Substitutions in a minibinder against an EthD domain-containing protein

The target is an EthD domain-containing protein from Actinomycetes.

Target sequence: MTVKVVGLYGQPADPAGWERRYAEDHLPLAAAIPGLRAQRAAKVHGTADGSESPFYLVGELVFDDVDAVQAGMSSPEGQAAATNFAELAPPGSLLLVVEETFDRTF

Starting binder sequence: SREEAERIFREGEEKLEELRRENEALYEKLKKLYEERRARAPPDEVARGLAIVFNIMLIIERLKRRQ

Predicted complex (target, then binder):
């Protein structure tokens, strides 16, 4: 059963500077985590009800199962990525561990 | 700062003890990794990163028990 680590990044004070650090520092550190199946990032452009989003970007780290995420996140590479997240994340950021309970591809 | 790092670590001590009871081998691995990184890096970023990893490991252990 697929497990994801999902970063909901809060609004940065300097979006362009933040994006450079995310792309140049965080993405390569996270990519080094053993057992990753996919790494995704998506920029938030608003909410469907028109309210301001508390989040600027959504990042995803995808693992095959609970054992894969345990091994990956407990590795030296996993800790380096978590340390970088702690340094980089704007106020209001959340880091979620999610279990994929349903998947359908069309 | 060192003071902020120590506060973050203390706040995680209950979670650390819970992880030790649930998975002692994993607790020992993470403790060793933390000690190695603390010696070489600014303590507050390392402490925050370790707290993140500890919390993720606790969530995973609970998921494993449900499965």
């Amino acid at each position: 059963m697929t497990v994801k680590v999902v970063g909901l990044y809060g609004q940065p004070a300097d979006p362009a500077g933040w994006e450079r650090r995310y792309a140049e520092d965080h993405l390569p550190l996270a990519a080094a985590i053993p057992g990753l199946r996919a790494q995704r990032a998506a920029k938030v452009h608003g909410t469907a009800d028109g309210s301001e989003s508390p989040f600027y970007l959504v990042g995803e780290l995808v693992f095959d199962d609970v054992d894969a995420v345990q091994a990956g996140m407990s590795s030296p590479e996993g800790q380096a990525a978590a340390t970088n997240f702690a340094e980089l994340a704007p106020p209001g950021s959340l880091l979620l561990v999610v279990e994929e309970t349903f998947d359908r591809t069309f | 700062s060192r003071e902020e790092a120590e506060r973050i670590f203390r706040e995680g001590e209950e979670k650390l003890e819970e992880l030790r009871r649930e998975n002692e081998a994993l607790y020992e691995k993470l403790k060793k990794l933390y000690e190695e990184r603390r010696a070489r890096a600014p303590p507050d970023e390392v402490a925050r990163g370790l707290a993140i990893v500890f919390n993720i490991m606790l969530i995973i252990e609970r998921l494993k028990r449900r499965q």

All structures and binding effects described here are computed rather than measured, so they may be mistaken.

What does R37Y do in the binder's second helix? Predicted affinity is essentially unchanged, and the starting design remains the parent sequence. Arg37 lies against the target's Gln79 and Ala80, whereas the tyrosine finds no lasting partner. The arginine's contacts therefore seem dispensable.

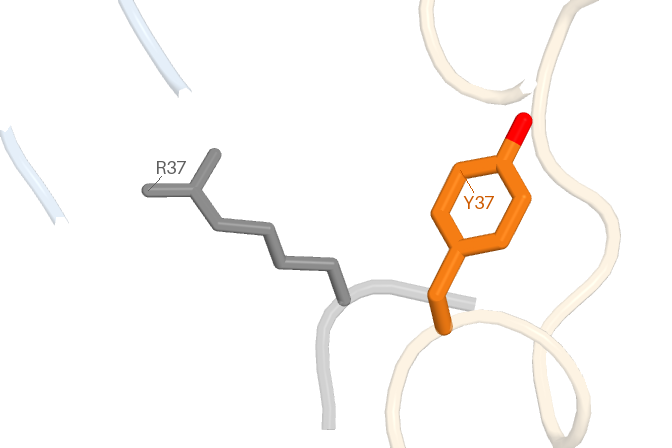
R37Y, with the old binder overlaid on the new pose and no target residue near enough to draw; close-ups show old side chains in gray, new ones in orange and target residues in blue. The close-ups each come from a single predicted structure, whose polar contacts are dashed; the description keeps to bonds found in a majority of the models.

How does a mutant with M57A and I59A, both in the third helix, compare? The predicted effect is negative, and the pair is dropped. Ala57 cannot reach the target's Gln70 and Met73 as methionine does, although Ala59 still meets target Val97. New hydrogen bonds to target Gln79 and Thr83 apparently do not make up for the lost nonpolar surface.

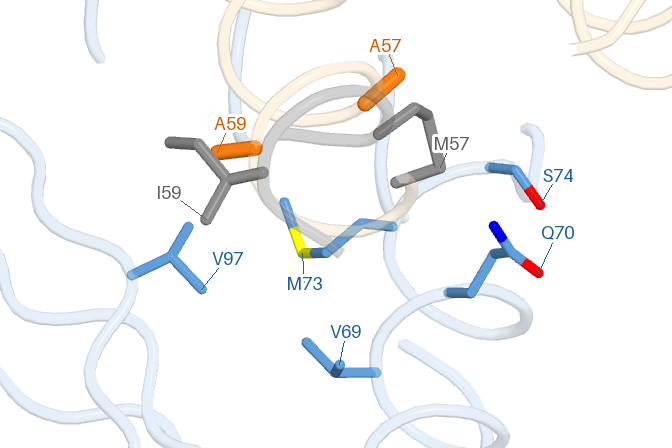
M57A and I59A with target Val69, Gln70, Met73, Ser74 and Val97.

What happens when R37Y is combined with A51L? Predicted affinity is much higher, and this mutant becomes the parent sequence. Tyr37 now rests against target Gln79, while neither alanine nor leucine at 51 makes steady contact with the target. Elsewhere, binder Glu45 gains target Ala86, Met57 gains target Ser74, and Leu33 loses target Pro76. Since R37Y alone is neutral, the gain points to Leu51, by itself or together with the tyrosine. It may act indirectly, through packing within the binder.

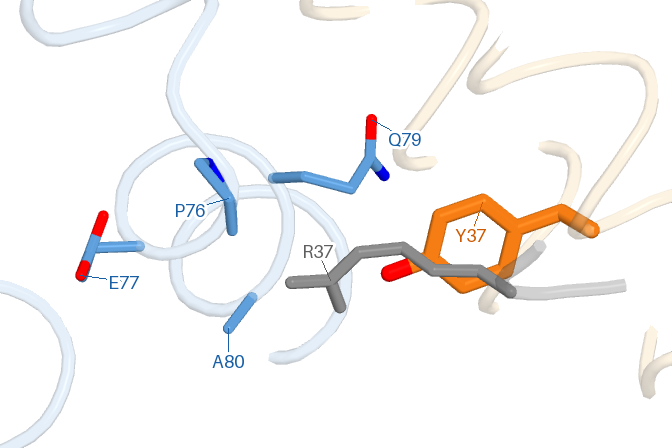
R37Y with target Pro76, Glu77, Gln79 and Ala80.

What about E45P, near the start of the third helix? Its predicted effect is negative, so the parent sequence stands. Glu45 touches the target's Ala86 and Glu87, and proline keeps only Glu87. Binder Arg48 picks up Ala86, but Leu50 leaves target Gln79. Proline is short and constrains the backbone, which may alter how this end of the helix sits.

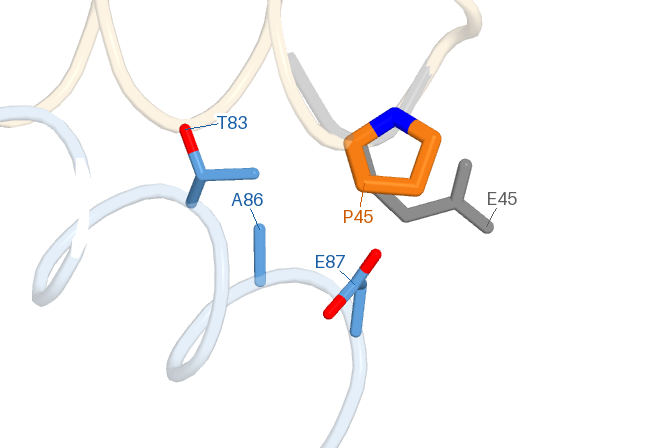
E45P with target Thr83, Ala86 and Glu87.

How does K64A, toward the other end of that helix, fare? The mutant has lower predicted affinity and is set aside. Lys64 lays its carbon chain against target Val66, forms a salt bridge with target Asp67 and hydrogen bonds to target Gln70. Alanine merely grazes Val66, and binder Met57 and Ile60 also lose contacts. This spot appears to suit a long side chain with a positive tip.

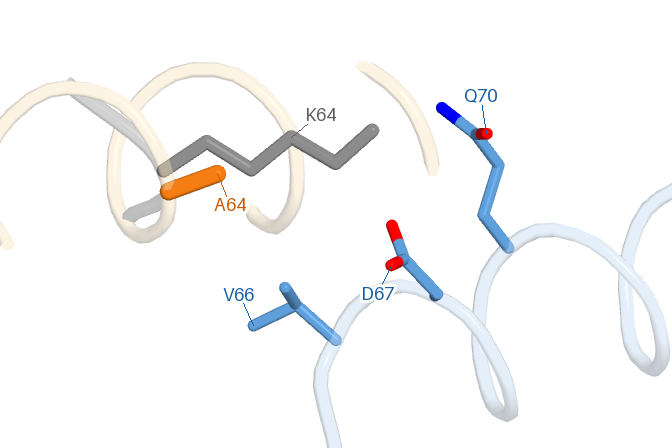
K64A with target Val66, Asp67 and Gln70.

What follows from making V46A and M57A together? Predicted affinity is lower, and neither is kept. Binder position 46 only brushes the target's Gln79 and Thr83, as valine or as alanine. The visible change is at 57, where methionine spans target Gln70, Met73 and Ser74 and alanine scarcely reaches Gln70. That makes M57A the likelier cause, although it is not tested alone.

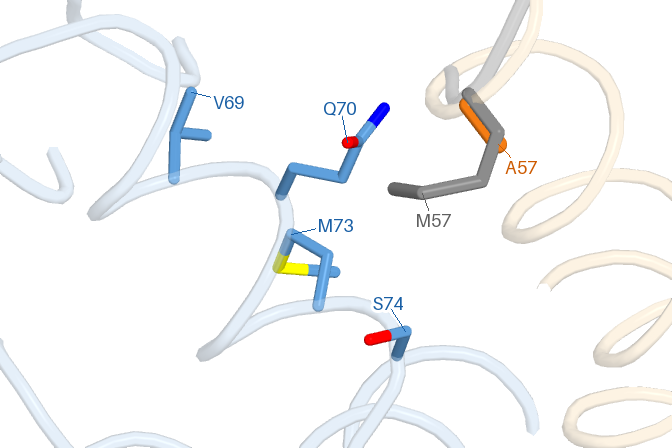
M57A with target Val69, Gln70, Met73 and Ser74.

And a mutant carrying Y37F and V53A? The predicted effect is strongly negative, leaving the parent sequence as it is. Phe37 meets target Gln79 just as tyrosine does. Val53 also sits against Gln79, but alanine makes only glancing contact with it and with target Met73, and binder Met57 loses target Ser74. A gap left by the smaller residue is a plausible explanation, though the missing tyrosine hydroxyl could also matter.

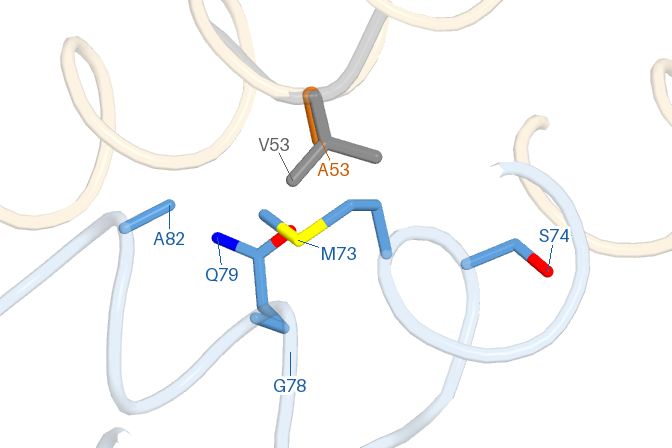
V53A with target Met73, Ser74, Gly78, Gln79 and Ala82.

What is the result of pairing E45P with M57A? This mutant is lower in predicted affinity and is not carried forward. Pro45 keeps both target Ala86 and Glu87 this time. Ala57 has a backbone hydrogen bond to target Gln70 in place of methionine's broad side-chain contact, and binder Lys64 loses its hydrogen bond to that glutamine. E45P is already unfavorable alone, so the share due to M57A is uncertain.

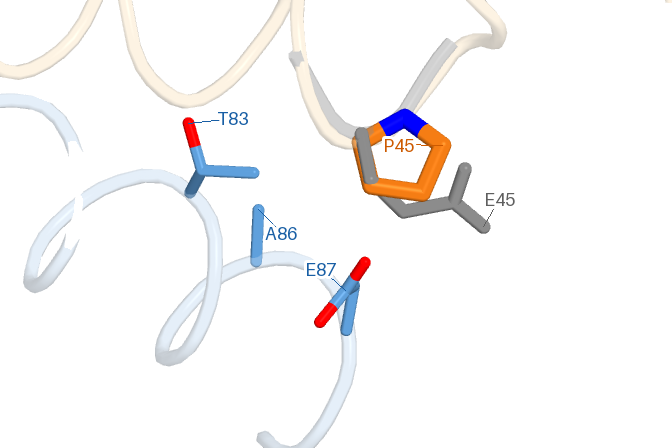
E45P with target Thr83, Ala86 and Glu87.

How do L33A, in the second helix, and V46E, in the third, play out? Together they have a negative predicted effect and are discarded. Leu33 leans on target Gln79, which alanine hardly reaches, and binder Tyr37 loses Gln79 too. Glu46 makes firmer contact with target Thr83 than valine does. Either thinner cover over Gln79 or the added charge could be responsible.

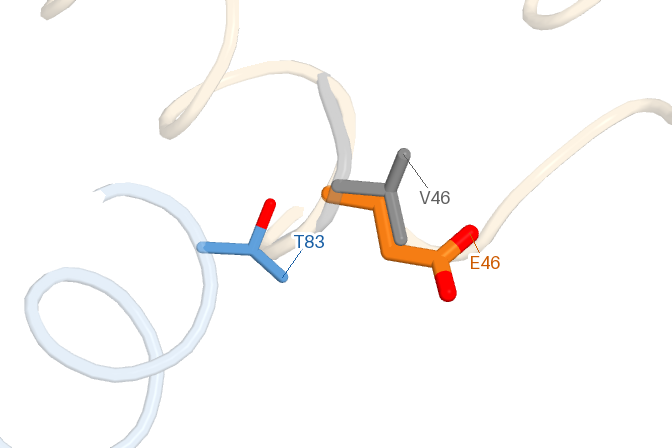
V46E with target Thr83.

What if E45P is accompanied by I59A? Predicted affinity again comes out lower, and the parent sequence stays. Pro45 holds target Glu87 but not Ala86. Ala59 still touches Val97, on a target strand, while the binder's terminal Gln67 loses its hydrogen bond to target Glu99. The proline could account for the result, so this says little about position 59.

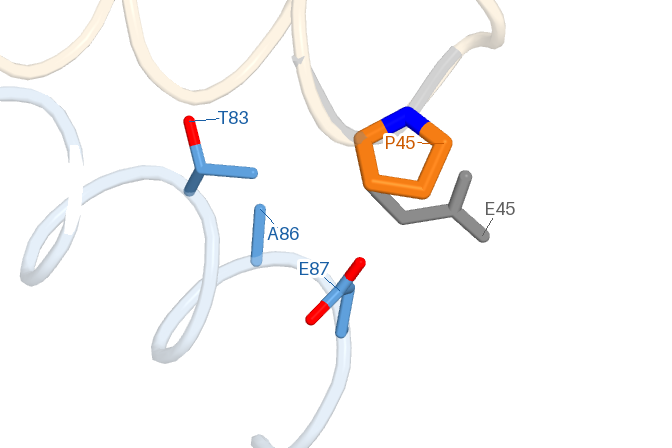
E45P with target Thr83, Ala86 and Glu87.

What does I60K do in the third helix? Predicted affinity is far lower, and the substitution is rejected. Ile60 nestles among the target's Val66, Val69 and Gln70, whereas the lysine mutant cannot be placed on the target with confidence. The likely reason is that a charge is costly to bury against valines, which offer it no polar partner.

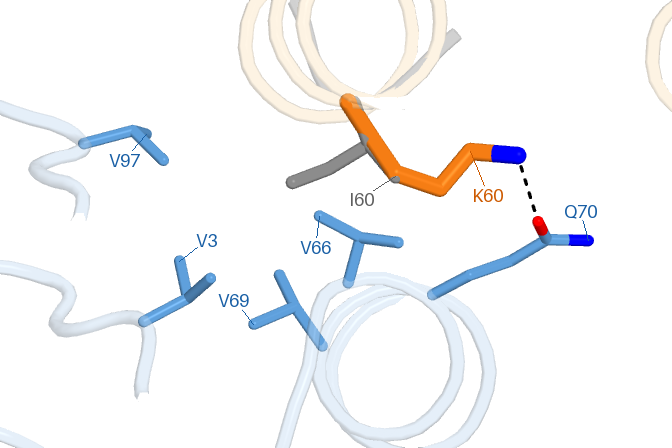
I60K with target Val3, Val66, Val69, Gln70 and Val97.

How does M57Y compare with the parent sequence? Its predicted effect is strongly negative, so methionine stays. Tyrosine touches target Ser74 and hydrogen bonds to its backbone, but gives up target Gln70 and Met73. Binder Leu26, Lys29 and Leu50 lose contacts as well. A rigid ring probably cannot follow the target helix as flexible methionine does, and one new hydrogen bond seems poor compensation.

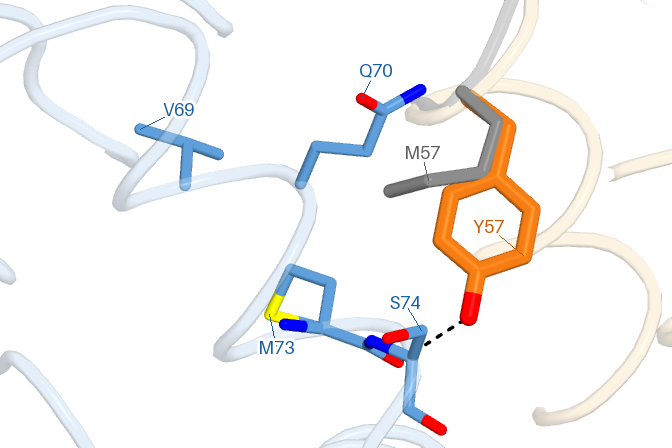
M57Y with target Val69, Gln70, Met73 and Ser74.

What comes of A25E in the second helix with D44E at the start of the third? Predicted affinity is higher, and both enter the parent sequence. Neither position has steady contact with the target before or after. Binder Arg48 gains target Ala86 while Lys29 loses packing against target Ser74, which does not clearly explain the gain. Glutamate generally suits a helix better than aspartate, but the two substitutions cannot be separated here.

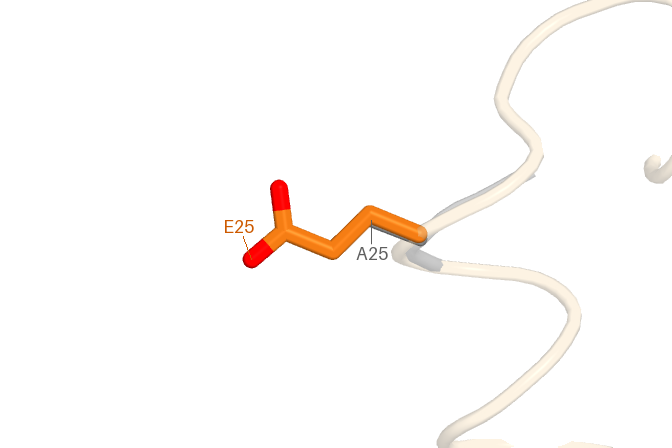
A25E, with no target residue near enough to draw.

What happens with L26H and I60R? The mutant has much lower predicted affinity and is not kept. In the parent sequence, Leu26 touches target Gln70 and Ile60 meets target Val66, Val69 and Gln70; with both replaced, no reliable binding arrangement emerges. Arginine probably shares lysine's difficulty beside the valines, so the histidine's effect remains unknown.

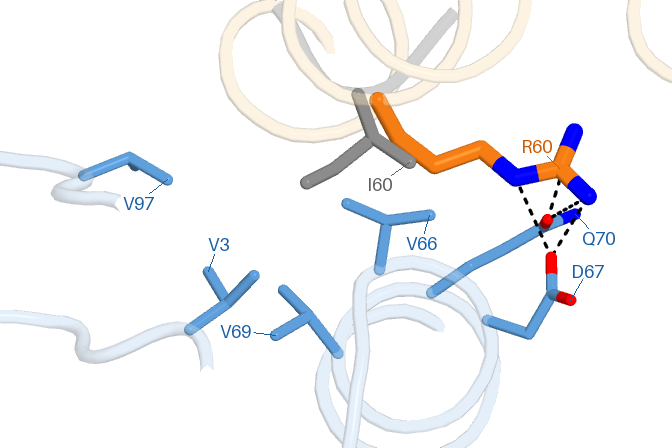
I60R with target Val3, Val66, Asp67, Val69, Gln70 and Val97.

How does L50F, in the third helix, turn out? The predicted effect is positive, and Phe50 joins the parent sequence. Both leucine and phenylalanine lie against target Gln79, and binder Glu45 loses target Ala86, so the gain does not come from a new partner. The flat ring may simply cover the glutamine side chain more fully.

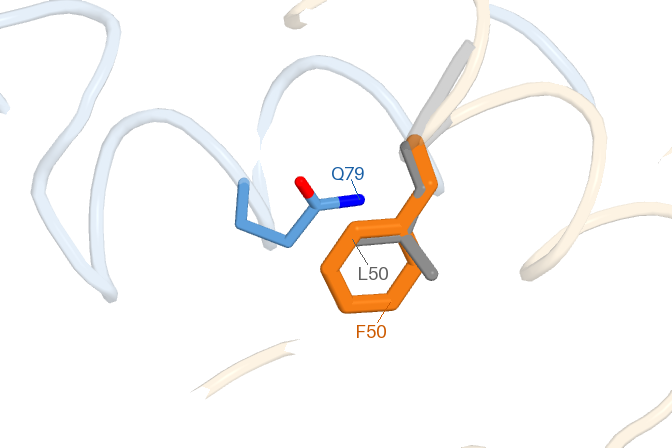
L50F with target Gln79.

What about E45M together with I52T? Predicted affinity is far lower, and the parent sequence is retained. Glu45 touches target Glu87 and Ile52 lies against target Ala82 and Phe85, but the mutant has no dependable modelled position on the target. Threonine is smaller and more polar than isoleucine, plausibly a poor match for that nonpolar patch, although Met45 may contribute.

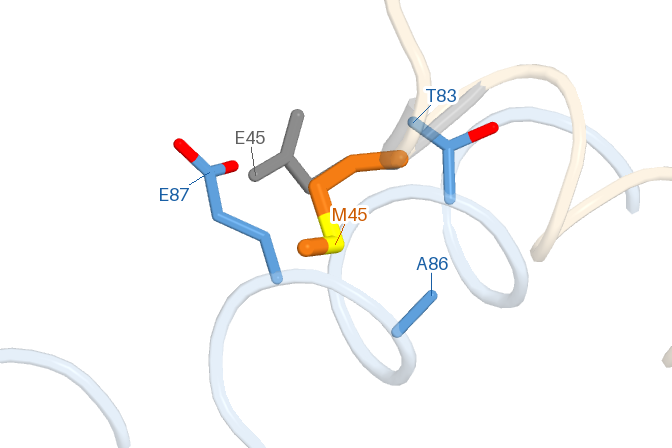
E45M with target Thr83, Ala86 and Glu87.

What effect does V46H have? The predicted effect is large and negative, so valine is kept. Val46 only skims target Gln79 and Thr83, while histidine settles against Thr83, with no loss of contacts elsewhere. The contacts do not explain this result. As with Glu46, reaching Thr83 does not come with higher predicted affinity.

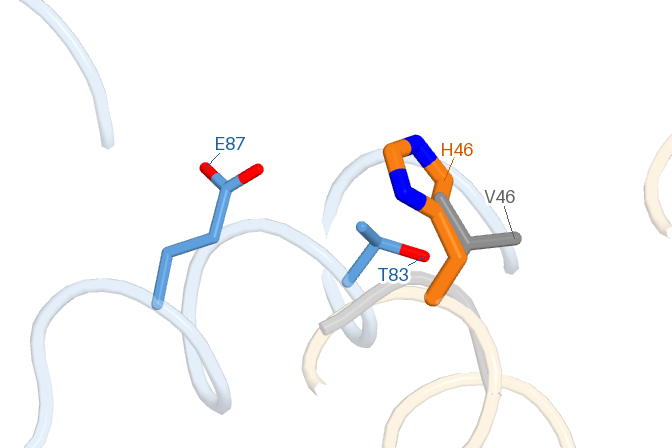
V46H with target Thr83 and Glu87.

How does a mutant with F50Y and I59L perform? Its predicted affinity is much lower, and it is set aside. Tyr50 still meets target Gln79 and Leu59 still meets target Val97. The losses lie elsewhere: binder Leu33 leaves target Gln79, Arg48 leaves Ala86, and Ile56 leaves Met73. The added hydroxyl or the altered branching may shift the binder's seating, but neither is isolated.

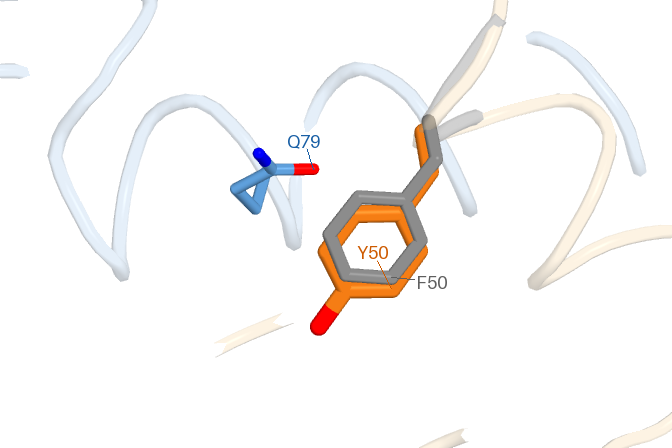
F50Y with target Gln79.

What do F50D and V53L do together? Their predicted effect is strongly negative, and the parent sequence is unchanged. Phe50 and Val53 both rest against target Gln79, and without them the model finds no convincing complex. Aspartate replaces a broad ring with a short charged group, while leucine may crowd the space that valine fills. Either could be enough.

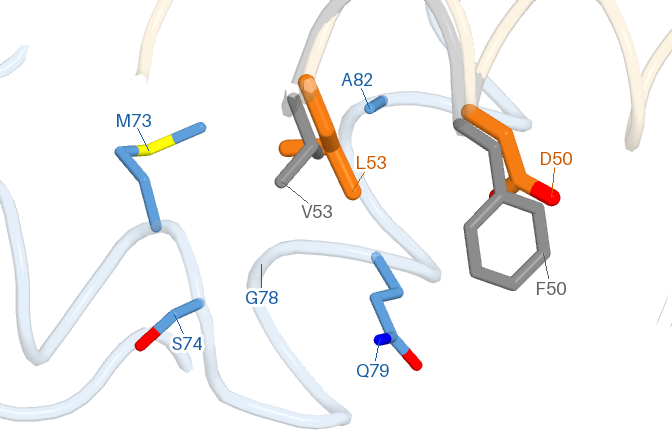
V53L and F50D with target Met73, Ser74, Gly78, Gln79 and Ala82.

Which design is best overall? It is the L50F mutant, which also carries A25E, R37Y, D44E and A51L. Its predicted affinity is much higher than that of the starting design, and its interface is modelled with confidence. Of the five changed residues, only Phe50 makes steady contact with the target in this complex.

Final binder sequence: SREEAERIFREGEEKLEELRRENEELYEKLKKLYEEYRARAPPEEVARGFLIVFNIMLIIERLKRRQ

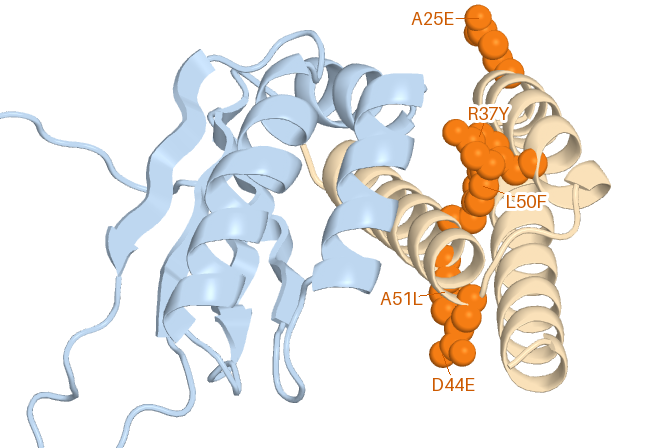
The whole final complex, with the target in pale blue, the binder in pale orange and side chains that differ from the start as orange spheres.

What does this target want from a binder? The predictions favor a largely nonpolar helix face, supplied here by the binder's third helix. Ile60 fits against target Val66 and Val69, and flexible Met57 runs along target Gln70, Met73 and Ser74. Phe50 and Val53 cover target Gln79, helped by Leu33 from the second helix. Ile52 meets target Ala82 and Phe85, and Ile56 and Ile59 reach target Val97, though these isoleucines are not tested individually. At the edge, the predictions favor a long, positive Lys64 beside target Asp67 and Gln70. Away from the interface, they favor Leu51 in the company of Tyr37, and the Glu25 and Glu44 pair.

The clearest things to avoid, according to the predictions, are a positive charge at binder position 60, tyrosine at 57, histidine at 46, proline at 45 and alanine at 64. Paired substitutions also argue, less directly, against shrinking the side chains at 33, 53 and 57, adding polar groups at 50 and 52, or enlarging Val53. Overall, the predictions favor preserving the close nonpolar fit over trading it for an extra hydrogen bond.